User: What surface does this antibody Fv cover on its target, an archaeal cupin domain protein?

Target: MEEILDALQAASSVTKPIMENDRVRVFDAWFKPGVKAAMHSHPDHVIYVLNGGKLKLTTSKGKTQEVDLKAWQAIWMDATSHSAENLGKTDVHLLVVELKA

Starting design: VH: DVQLQESGPSLVKPSQTLSLTCSVTGDSSRRSKDSWIRKFPGNRLEYMGFVSYDGSTSYNPSLKSRISITRDTSKNQYYLDLNSVTTEDTATYYCANIDRDYWGQGTLVTVSA VL: DIVLTQSPATLSVTPGNSVSLSCRASQSIDFLVHWYQQKSHESPRLLIKYESLLRSGIPSRFSGSGSGTDFTLSINSVETEDFGMYFCQQSYTVNPTFGGGTKLEIK

Computed backbone of the complex, before any changes:
Amino acid sequence: MEEILDALQAASSVTKPIMENDRVRVFDAWFKPGVKAAMHSHPDHVIYVLNGGKLKLTTSKGKTQEVDLKAWQAIWMDATSHSAENLGKTDVHLLVVELKA
Amino acid sequence: DVQLQESGPSLVKPSQTLSLTCSVTGDSSRRSKDSWIRKFPGNRLEYMGFVSYDGSTSYNPSLKSRISITRDTSKNQYYLDLNSVTTEDTATYYCANIDRDYWGQGTLVTVSA
Amino acid sequence: DIVLTQSPATLSVTPGNSVSLSCRASQSIDFLVHWYQQKSHESPRLLIKYESLLRSGIPSRFSGSGSGTDFTLSINSVETEDFGMYFCQQSYTVNPTFGGGTKLEIK
Repeated sequence: MEEILDALQAASSVTKPIMENDRVRVFDAWFKPGVKAAMHSHPDHVIYVLNGGKLKLTTSKGKTQEVDLKAWQAIWMDATSHSAENLGKTDVHLLVVELKA
Repeated sequence: DVQLQESGPSLVKPSQTLSLTCSVTGDSSRRSKDSWIRKFPGNRLEYMGFVSYDGSTSYNPSLKSRISITRDTSKNQYYLDLNSVTTEDTATYYCANIDRDYWGQGTLVTVSA
Repeated sequence: DIVLTQSPATLSVTPGNSVSLSCRASQSIDFLVHWYQQKSHESPRLLIKYESLLRSGIPSRFSGSGSGTDFTLSINSVETEDFGMYFCQQSYTVNPTFGGGTKLEIK
């Protein structure tokens, strides 16, 4: 089975790198209404919501979760692989800080 | 300080298996994409493949029938086996993790009768 | 299959002058291109990640830019320590590939 690509590899159409060092990788993610990000992996990470909305997250096993994101909130996320879709009518704009081991 | 060190033979005969070890110090064994990369005479670089801590692997399609990359967590080592070598496999072999920019010093392996 | 074509193969420069090294991808790879330096008898060293992000500790005279298929590494005011090989590498696919390299040498 082929390795699942990371977020910048698999979702390069909606992500933009900001900085990286030996400890973290930081990028933004920007989902216009209806936009999808293909299945990708994350290590443990923090997301900071710059503009909120509703995302549907689907795990590699097919389980779905809808999350309502509110601007200016910081959220811890455990390592996971998922795809994402903007179900709302607003742009969803996130800052993502991925932790390296 | 993280260090990667290649070890193994410097001379291998055609048709044999080239076996190399990468020893990692200064970092945990819970790593992804522990890689082998080789540099041919003439400075061409080739990514050969990787193994991750969970045992997952990915191999360069051009080598897929001949390559195996494995790991031993207890020794914090990972290994290259390249079967059925020819003189065209003569290269400097690096162990590396390019996402974290860690490279070994490289070891020249010559394939000659 | 993603081929990275680097040009020129050799670039001769007098220290103090500026140069640009080219890497062209056979298809769009977005920003997923990285630049390495390799000096004689040394291992490769990452200079720039994701087209334009300068790695910590790399001098600011190095910079990168691109357009999804055409990428440039620029060295402003080349210093004697900069001579060596330069490679681009793509990470758009799970198994990366490297360009053929550009040798930067003293004129």

Expert: It covers the N-terminal stretch, including a short helix, and the strand that follows, mostly through its light chain. Structures are modelled, and computation, not measurement, decides whether a change strengthens, weakens or maintains binding. Binder residues are marked HC (heavy chain) or LC (light chain) and numbered sequentially along each chain; unmarked residues are the target's.

User: The first variant combines LC F31L and Y50T. LC Phe31 in CDR-L1 contacts Leu8, Ser12, Thr15 and Pro17; LC Tyr50 in CDR-L2 touches Leu8 and Pro17 and hydrogen-bonds to Arg25. What happens?

Expert: Predicted affinity falls sharply, and no reliable binding arrangement emerges. Removing both rings probably leaves Leu8 and Pro17 poorly covered. The starting design remains the reference, the best so far, on which each variant builds.

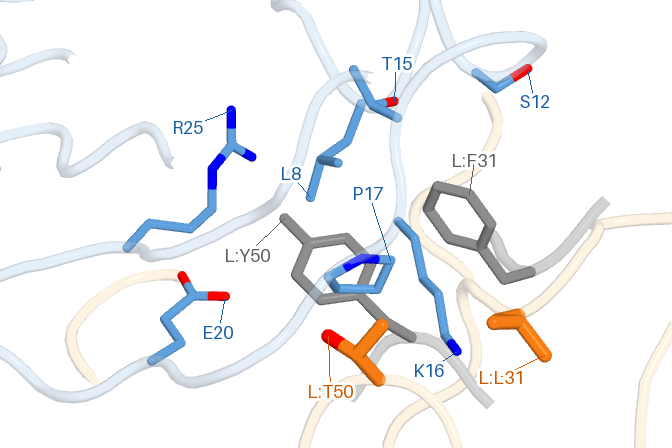
LC F31L and Y50T near Leu8, Pro17 and Arg25, with old side chains gray, new ones orange and target residues blue. Dashes in these pictures mark polar contacts in a single prediction; some don't hold up in repeat predictions, and the text doesn't count them.

User: What about LC F31Y with V94R? LC Val94 in CDR-L3 rests against Leu5.

Expert: This is a predicted gain and becomes the reference. LC Tyr31 keeps the ring's contacts, adds Lys16 and hydrogen-bonds to Thr15. LC Arg94 retains Leu5, forms a salt bridge with Glu2 and bonds to the Glu3 backbone. Both plausibly help by adding polar partners without sacrificing packing.

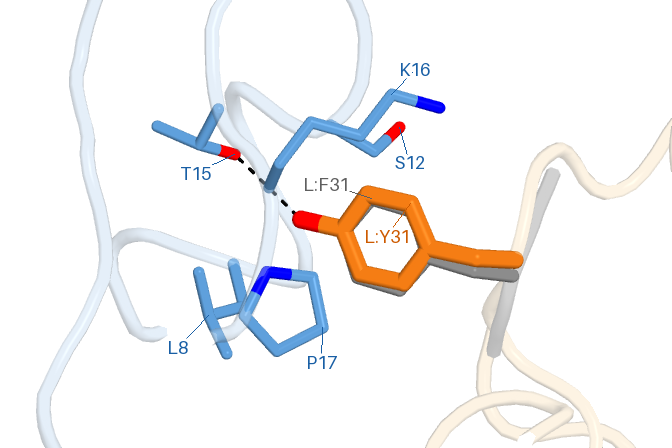
LC F31Y beside Thr15, Lys16 and Pro17.

User: And LC D30Y, L53N and R94Y? LC Asp30 hydrogen-bonds to Ser12, LC Leu53 lies against Pro17, Ile18 and Met19, and LC Arg94 pairs with Glu2.

Expert: The variant underperforms badly in silico. The tyrosines make contact but lose the Ser12 bond and Glu2 salt bridge, while polar LC Asn53 only grazes a greasy patch. Any of these could contribute.

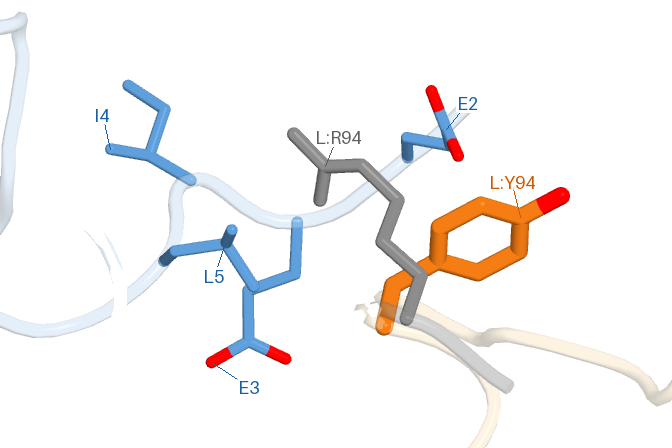
LC R94Y near Glu2, Glu3 and Leu5.

User: How do HC S56Y, LC K49H and LC L53Y fare? HC Ser56 brushes Met1, framework LC Lys49 forms a salt bridge with Glu20, and LC Leu53 covers the strand.

Expert: They bring a large predicted loss. HC Tyr56 meets Met1, and LC Tyr53 bonds to the Pro17 backbone but loses Met19. Shorter, mostly neutral LC His49 hardly reaches Glu20, a likely cost.

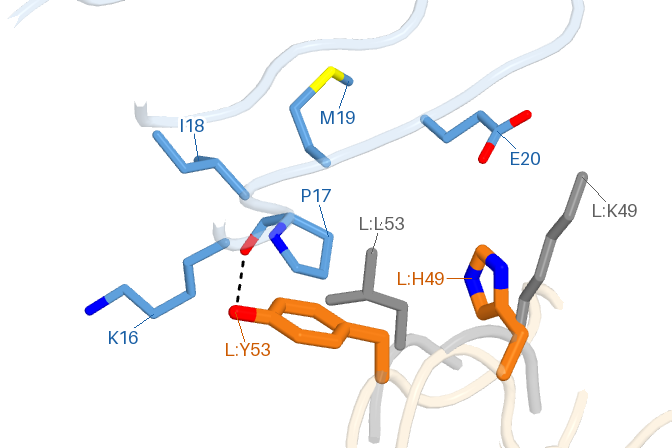
LC L53Y and K49H along Pro17 to Glu20.

User: Consider HC D54A with LC Y31W and L32F. HC Asp54 has no stable contact, LC Tyr31 spans Leu8 to Pro17, and LC Leu32 touches Leu8, Gln9 and Ser12.

Expert: Predicted affinity falls steeply. LC Phe32 keeps its partners, but LC Trp31 holds only Lys16 and Pro17, and LC Asp30 loses Ser12. The larger rings may crowd CDR-L1.

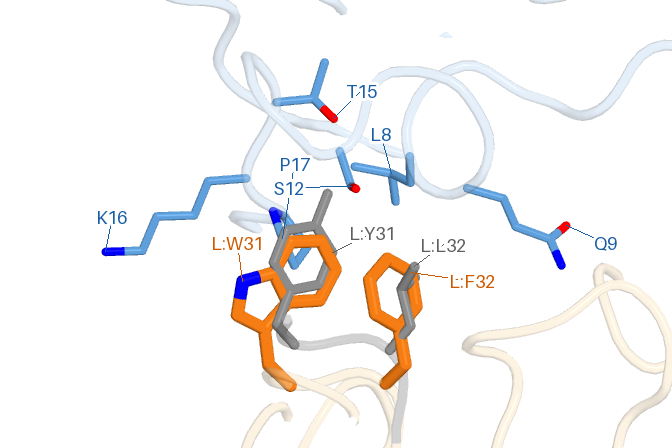
LC Y31W and L32F near Leu8, Ser12 and Pro17.

User: What of LC D30E and R94M, replacing the partners of Ser12 and Glu2?

Expert: The pair is predicted to be harmful. Longer LC Glu30 touches Ser12 without a hydrogen bond, and uncharged LC Met94 keeps only Leu5. Lost polar bonds are the likely cause.

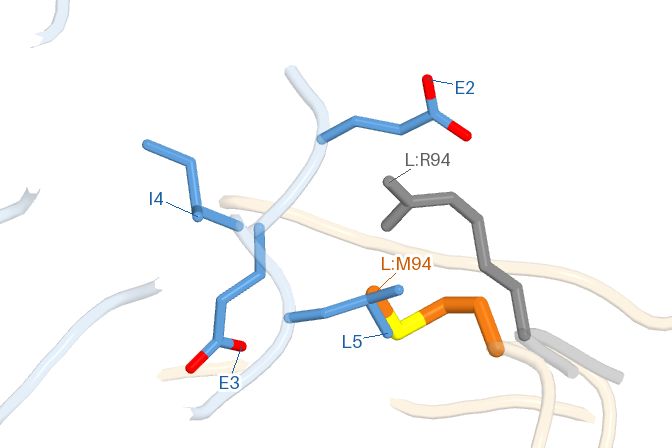
LC R94M near Glu2 and Leu5.

User: And LC L32F, K49L and Y50T, whose original residues contact the helix, Glu20 and Arg25, respectively?

Expert: The predicted loss is large, and the complex cannot be modelled with confidence. Leucine cannot form the salt bridge, and threonine probably falls short of Arg25.

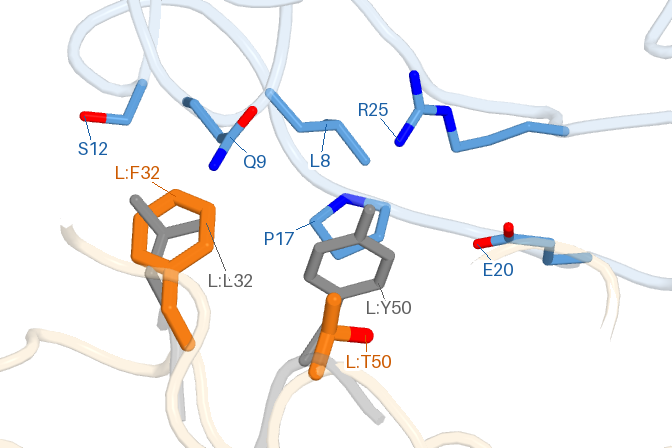
LC Y50T and L32F near Leu8, Gln9 and Arg25.

User: Take LC D30Q, S91L and R94S. The old residues bond to Ser12, Gln9 and Glu2, with LC Ser91 using its backbone.

Expert: Predicted affinity holds about level, so the reference stays. The Gln9 bond survives, while the other two disappear. New interactions of HC Lys33 with Asp6 and HC Ser56 with Glu3 may compensate.

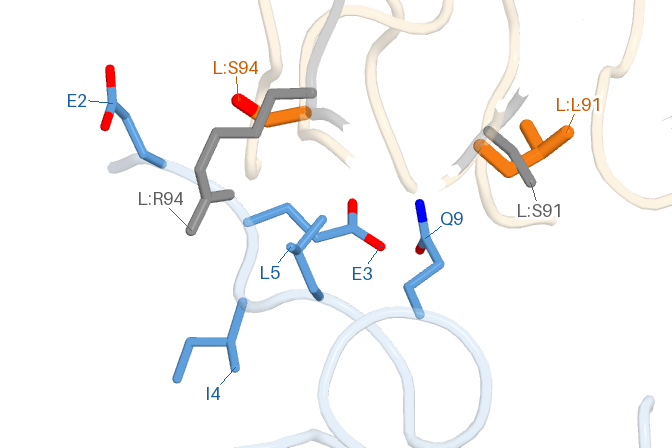
LC R94S and S91L near Glu2, Leu5 and Gln9.

User: How about HC T57I with LC S91N and Y92W? HC Thr57 skims Met1, LC Ser91 bonds to Gln9, and LC Tyr92 skims Ser12.

Expert: These are predicted to be harmless, but are not kept. LC Asn91 preserves the backbone bond and adds packing against Gln9; the others remain peripheral.

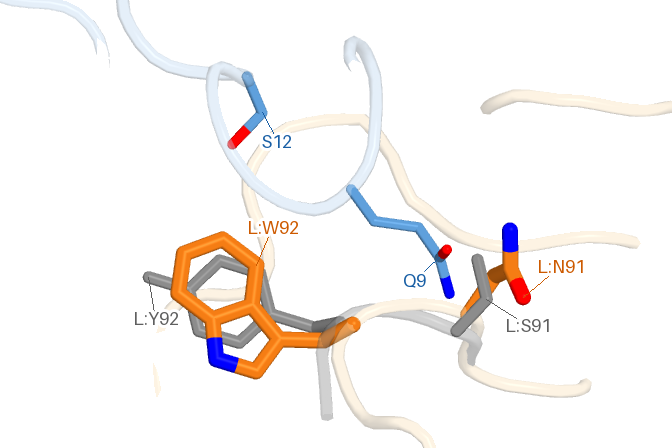
LC S91N and Y92W near Gln9 and Ser12.

User: What do HC S52N and I98G do, at positions lacking stable contacts?

Expert: Little changes in silico, and neither is carried forward here. HC Asn52 just brushes Glu3, and HC Gly98 makes no lasting contact.

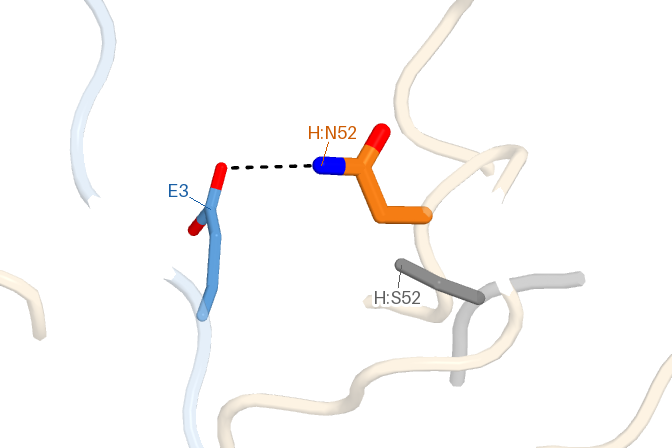
HC S52N near Glu3.

User: And HC S29K, D54K and S56I? Only HC Ser56 touches the target, lightly at Met1.

Expert: Predicted affinity rises, making this the reference. HC Ile56 in CDR-H2 settles against Glu2 and Glu3. Neither lysine makes steady contact, though added positive charge may suit the acidic N-terminus. Their separate contributions are unknown.

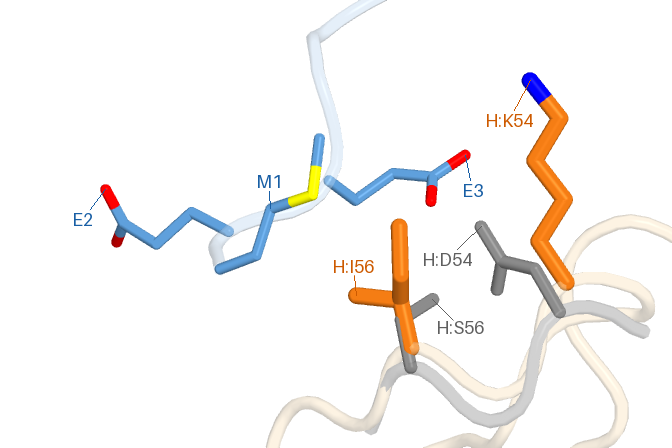
HC S56I and D54K near Met1, Glu2 and Glu3.

User: What about LC D30E and Y50L, replacing the hydrogen-bond partners of Ser12 and Arg25?

Expert: This variant underperforms in silico. Both bonds vanish, although LC Leu50 still covers Leu8 and Pro17. Hydrophobic contact alone may not replace the tyrosine.

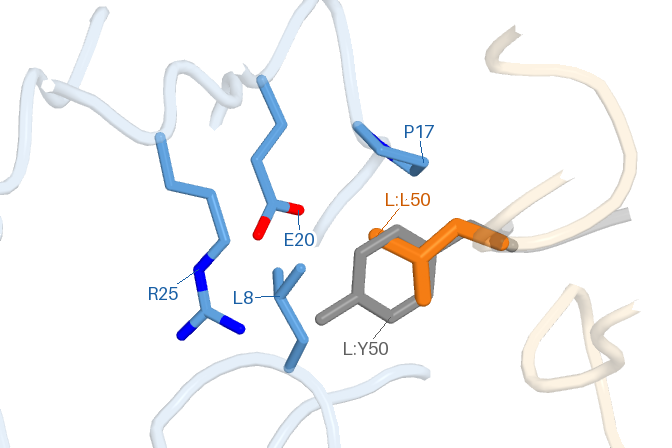
LC Y50L near Leu8, Pro17 and Arg25.

User: Consider HC D34W, HC S52N and LC T93G. HC Asp34 lacks stable contact, HC Ser52 now grazes Glu3, and LC Thr93 grazes Gln9.

Expert: The combination outperforms the reference in silico and replaces it. The substituted residues' own contacts hardly change and do not explain this. Elsewhere, HC Lys33 gains a salt bridge with Glu3, HC Arg31 meets Pro43 and HC Ile56 reaches Met1, suggesting an indirect effect on the loops.

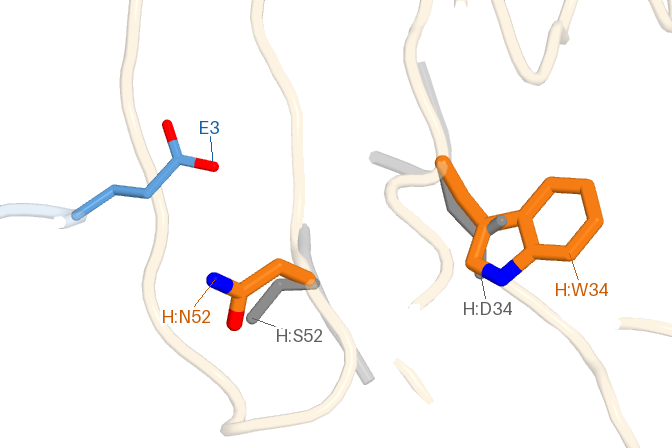
HC S52N and D34W with Glu3.

User: And HC F50L, HC N52A and LC Y50M? HC Phe50 presses against Glu3, HC Asn52 brushes it, and LC Tyr50 bonds to Arg25.

Expert: They are predicted to be harmful. HC Leu50 largely loses Glu3, and LC Met50 keeps Leu8 and Pro17 but not Arg25. Either missing ring could matter.

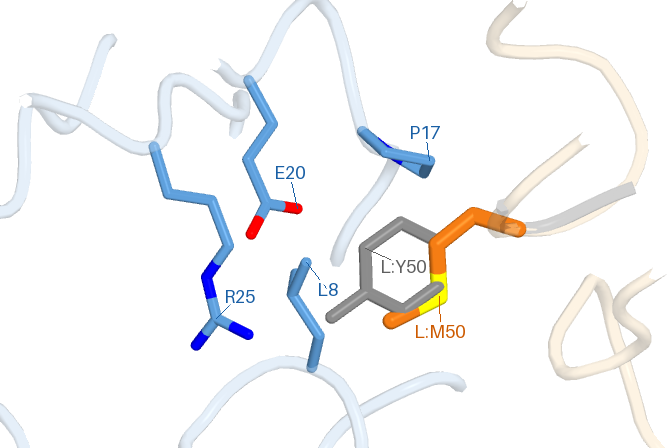
LC Y50M near Leu8, Pro17 and Arg25.

User: How do LC K49Y, S91Q and G93Y fare? LC Lys49 pairs with Glu20, while the other two sit by Gln9.

Expert: Predicted affinity falls a long way. The Gln9 bond persists, but LC Tyr49 trades the salt bridge for a bond to the Glu20 backbone, and LC Leu53 loses Met19. The missing charge is a likely contributor.

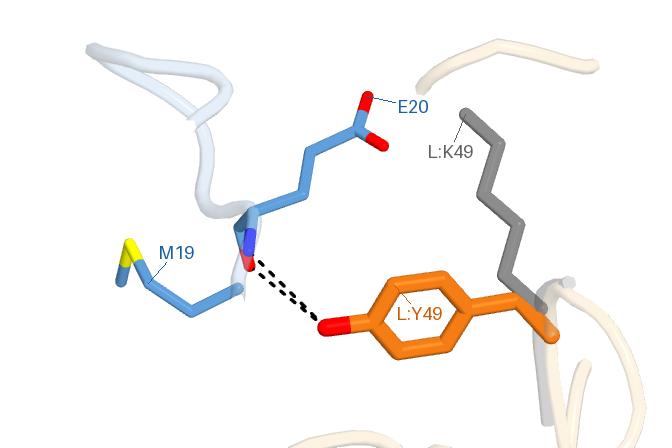
LC K49Y beside Met19 and Glu20.

User: What about HC R100F with LC E51A and R55K? HC Arg100 lies against like-charged Lys100; the others have no stable contact in the reference.

Expert: The predicted effect is neutral, so the reference stands. HC Phe100 still touches Lys100, and removing the like-charge pairing brings no evident benefit.

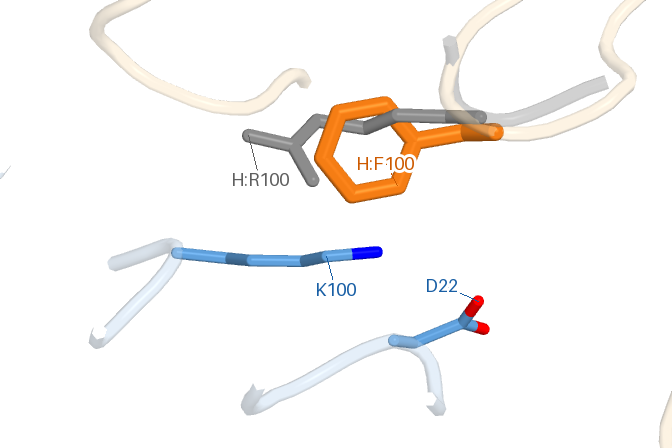
HC R100F near Asp22 and Lys100.

User: Which design is best overall, and what does this target want?

Expert: The best carries HC S29K, D34W, S52N, D54K and S56I with LC F31Y, T93G and V94R. Its modelled interface is confident, and its predicted affinity is far above the starting design's.

Final design: VH: DVQLQESGPSLVKPSQTLSLTCSVTGDSKRRSKWSWIRKFPGNRLEYMGFVNYKGITSYNPSLKSRISITRDTSKNQYYLDLNSVTTEDTATYYCANIDRDYWGQGTLVTVSA VL: DIVLTQSPATLSVTPGNSVSLSCRASQSIDYLVHWYQQKSHESPRLLIKYESLLRSGIPSRFSGSGSGTDFTLSINSVETEDFGMYFCQQSYGRNPTFGGGTKLEIK

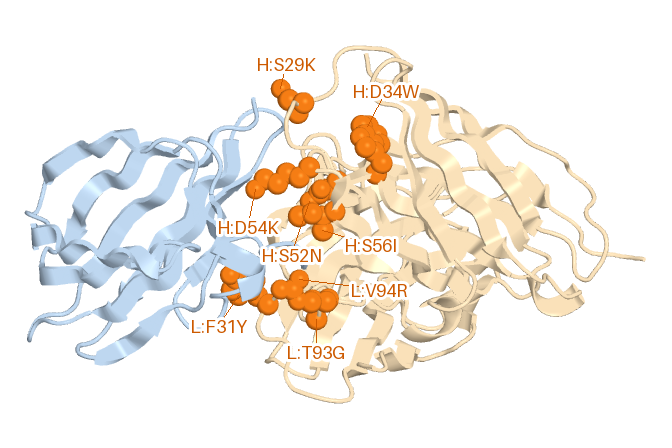
The whole final complex, with the target pale blue, the binder pale orange and side chains that differ from the start as orange spheres.

Since substitutions always come in groups, individual preferences are inferences. The predictions favor tyrosines at LC 31 and 50, covering Leu8 and Pro17 while bonding to Thr15 and Arg25. They also favor lysine at LC 49 for Glu20, and leucines at LC 32 and 53 against the helix and strand.

At the acidic N-terminus, they favor positive HC Lys33 and LC Arg94, with HC Phe50 and Ile56 providing packing. LC Asp30 suits Ser12, although it and LC Arg94 are replaced in one variant without predicted loss. LC 91 bonds through its backbone and appears tolerant.

The modelled losses argue against removing the LC Tyr50 ring, neutralizing LC Lys49, replacing LC Leu53 or crowding CDR-L1 with larger aromatics.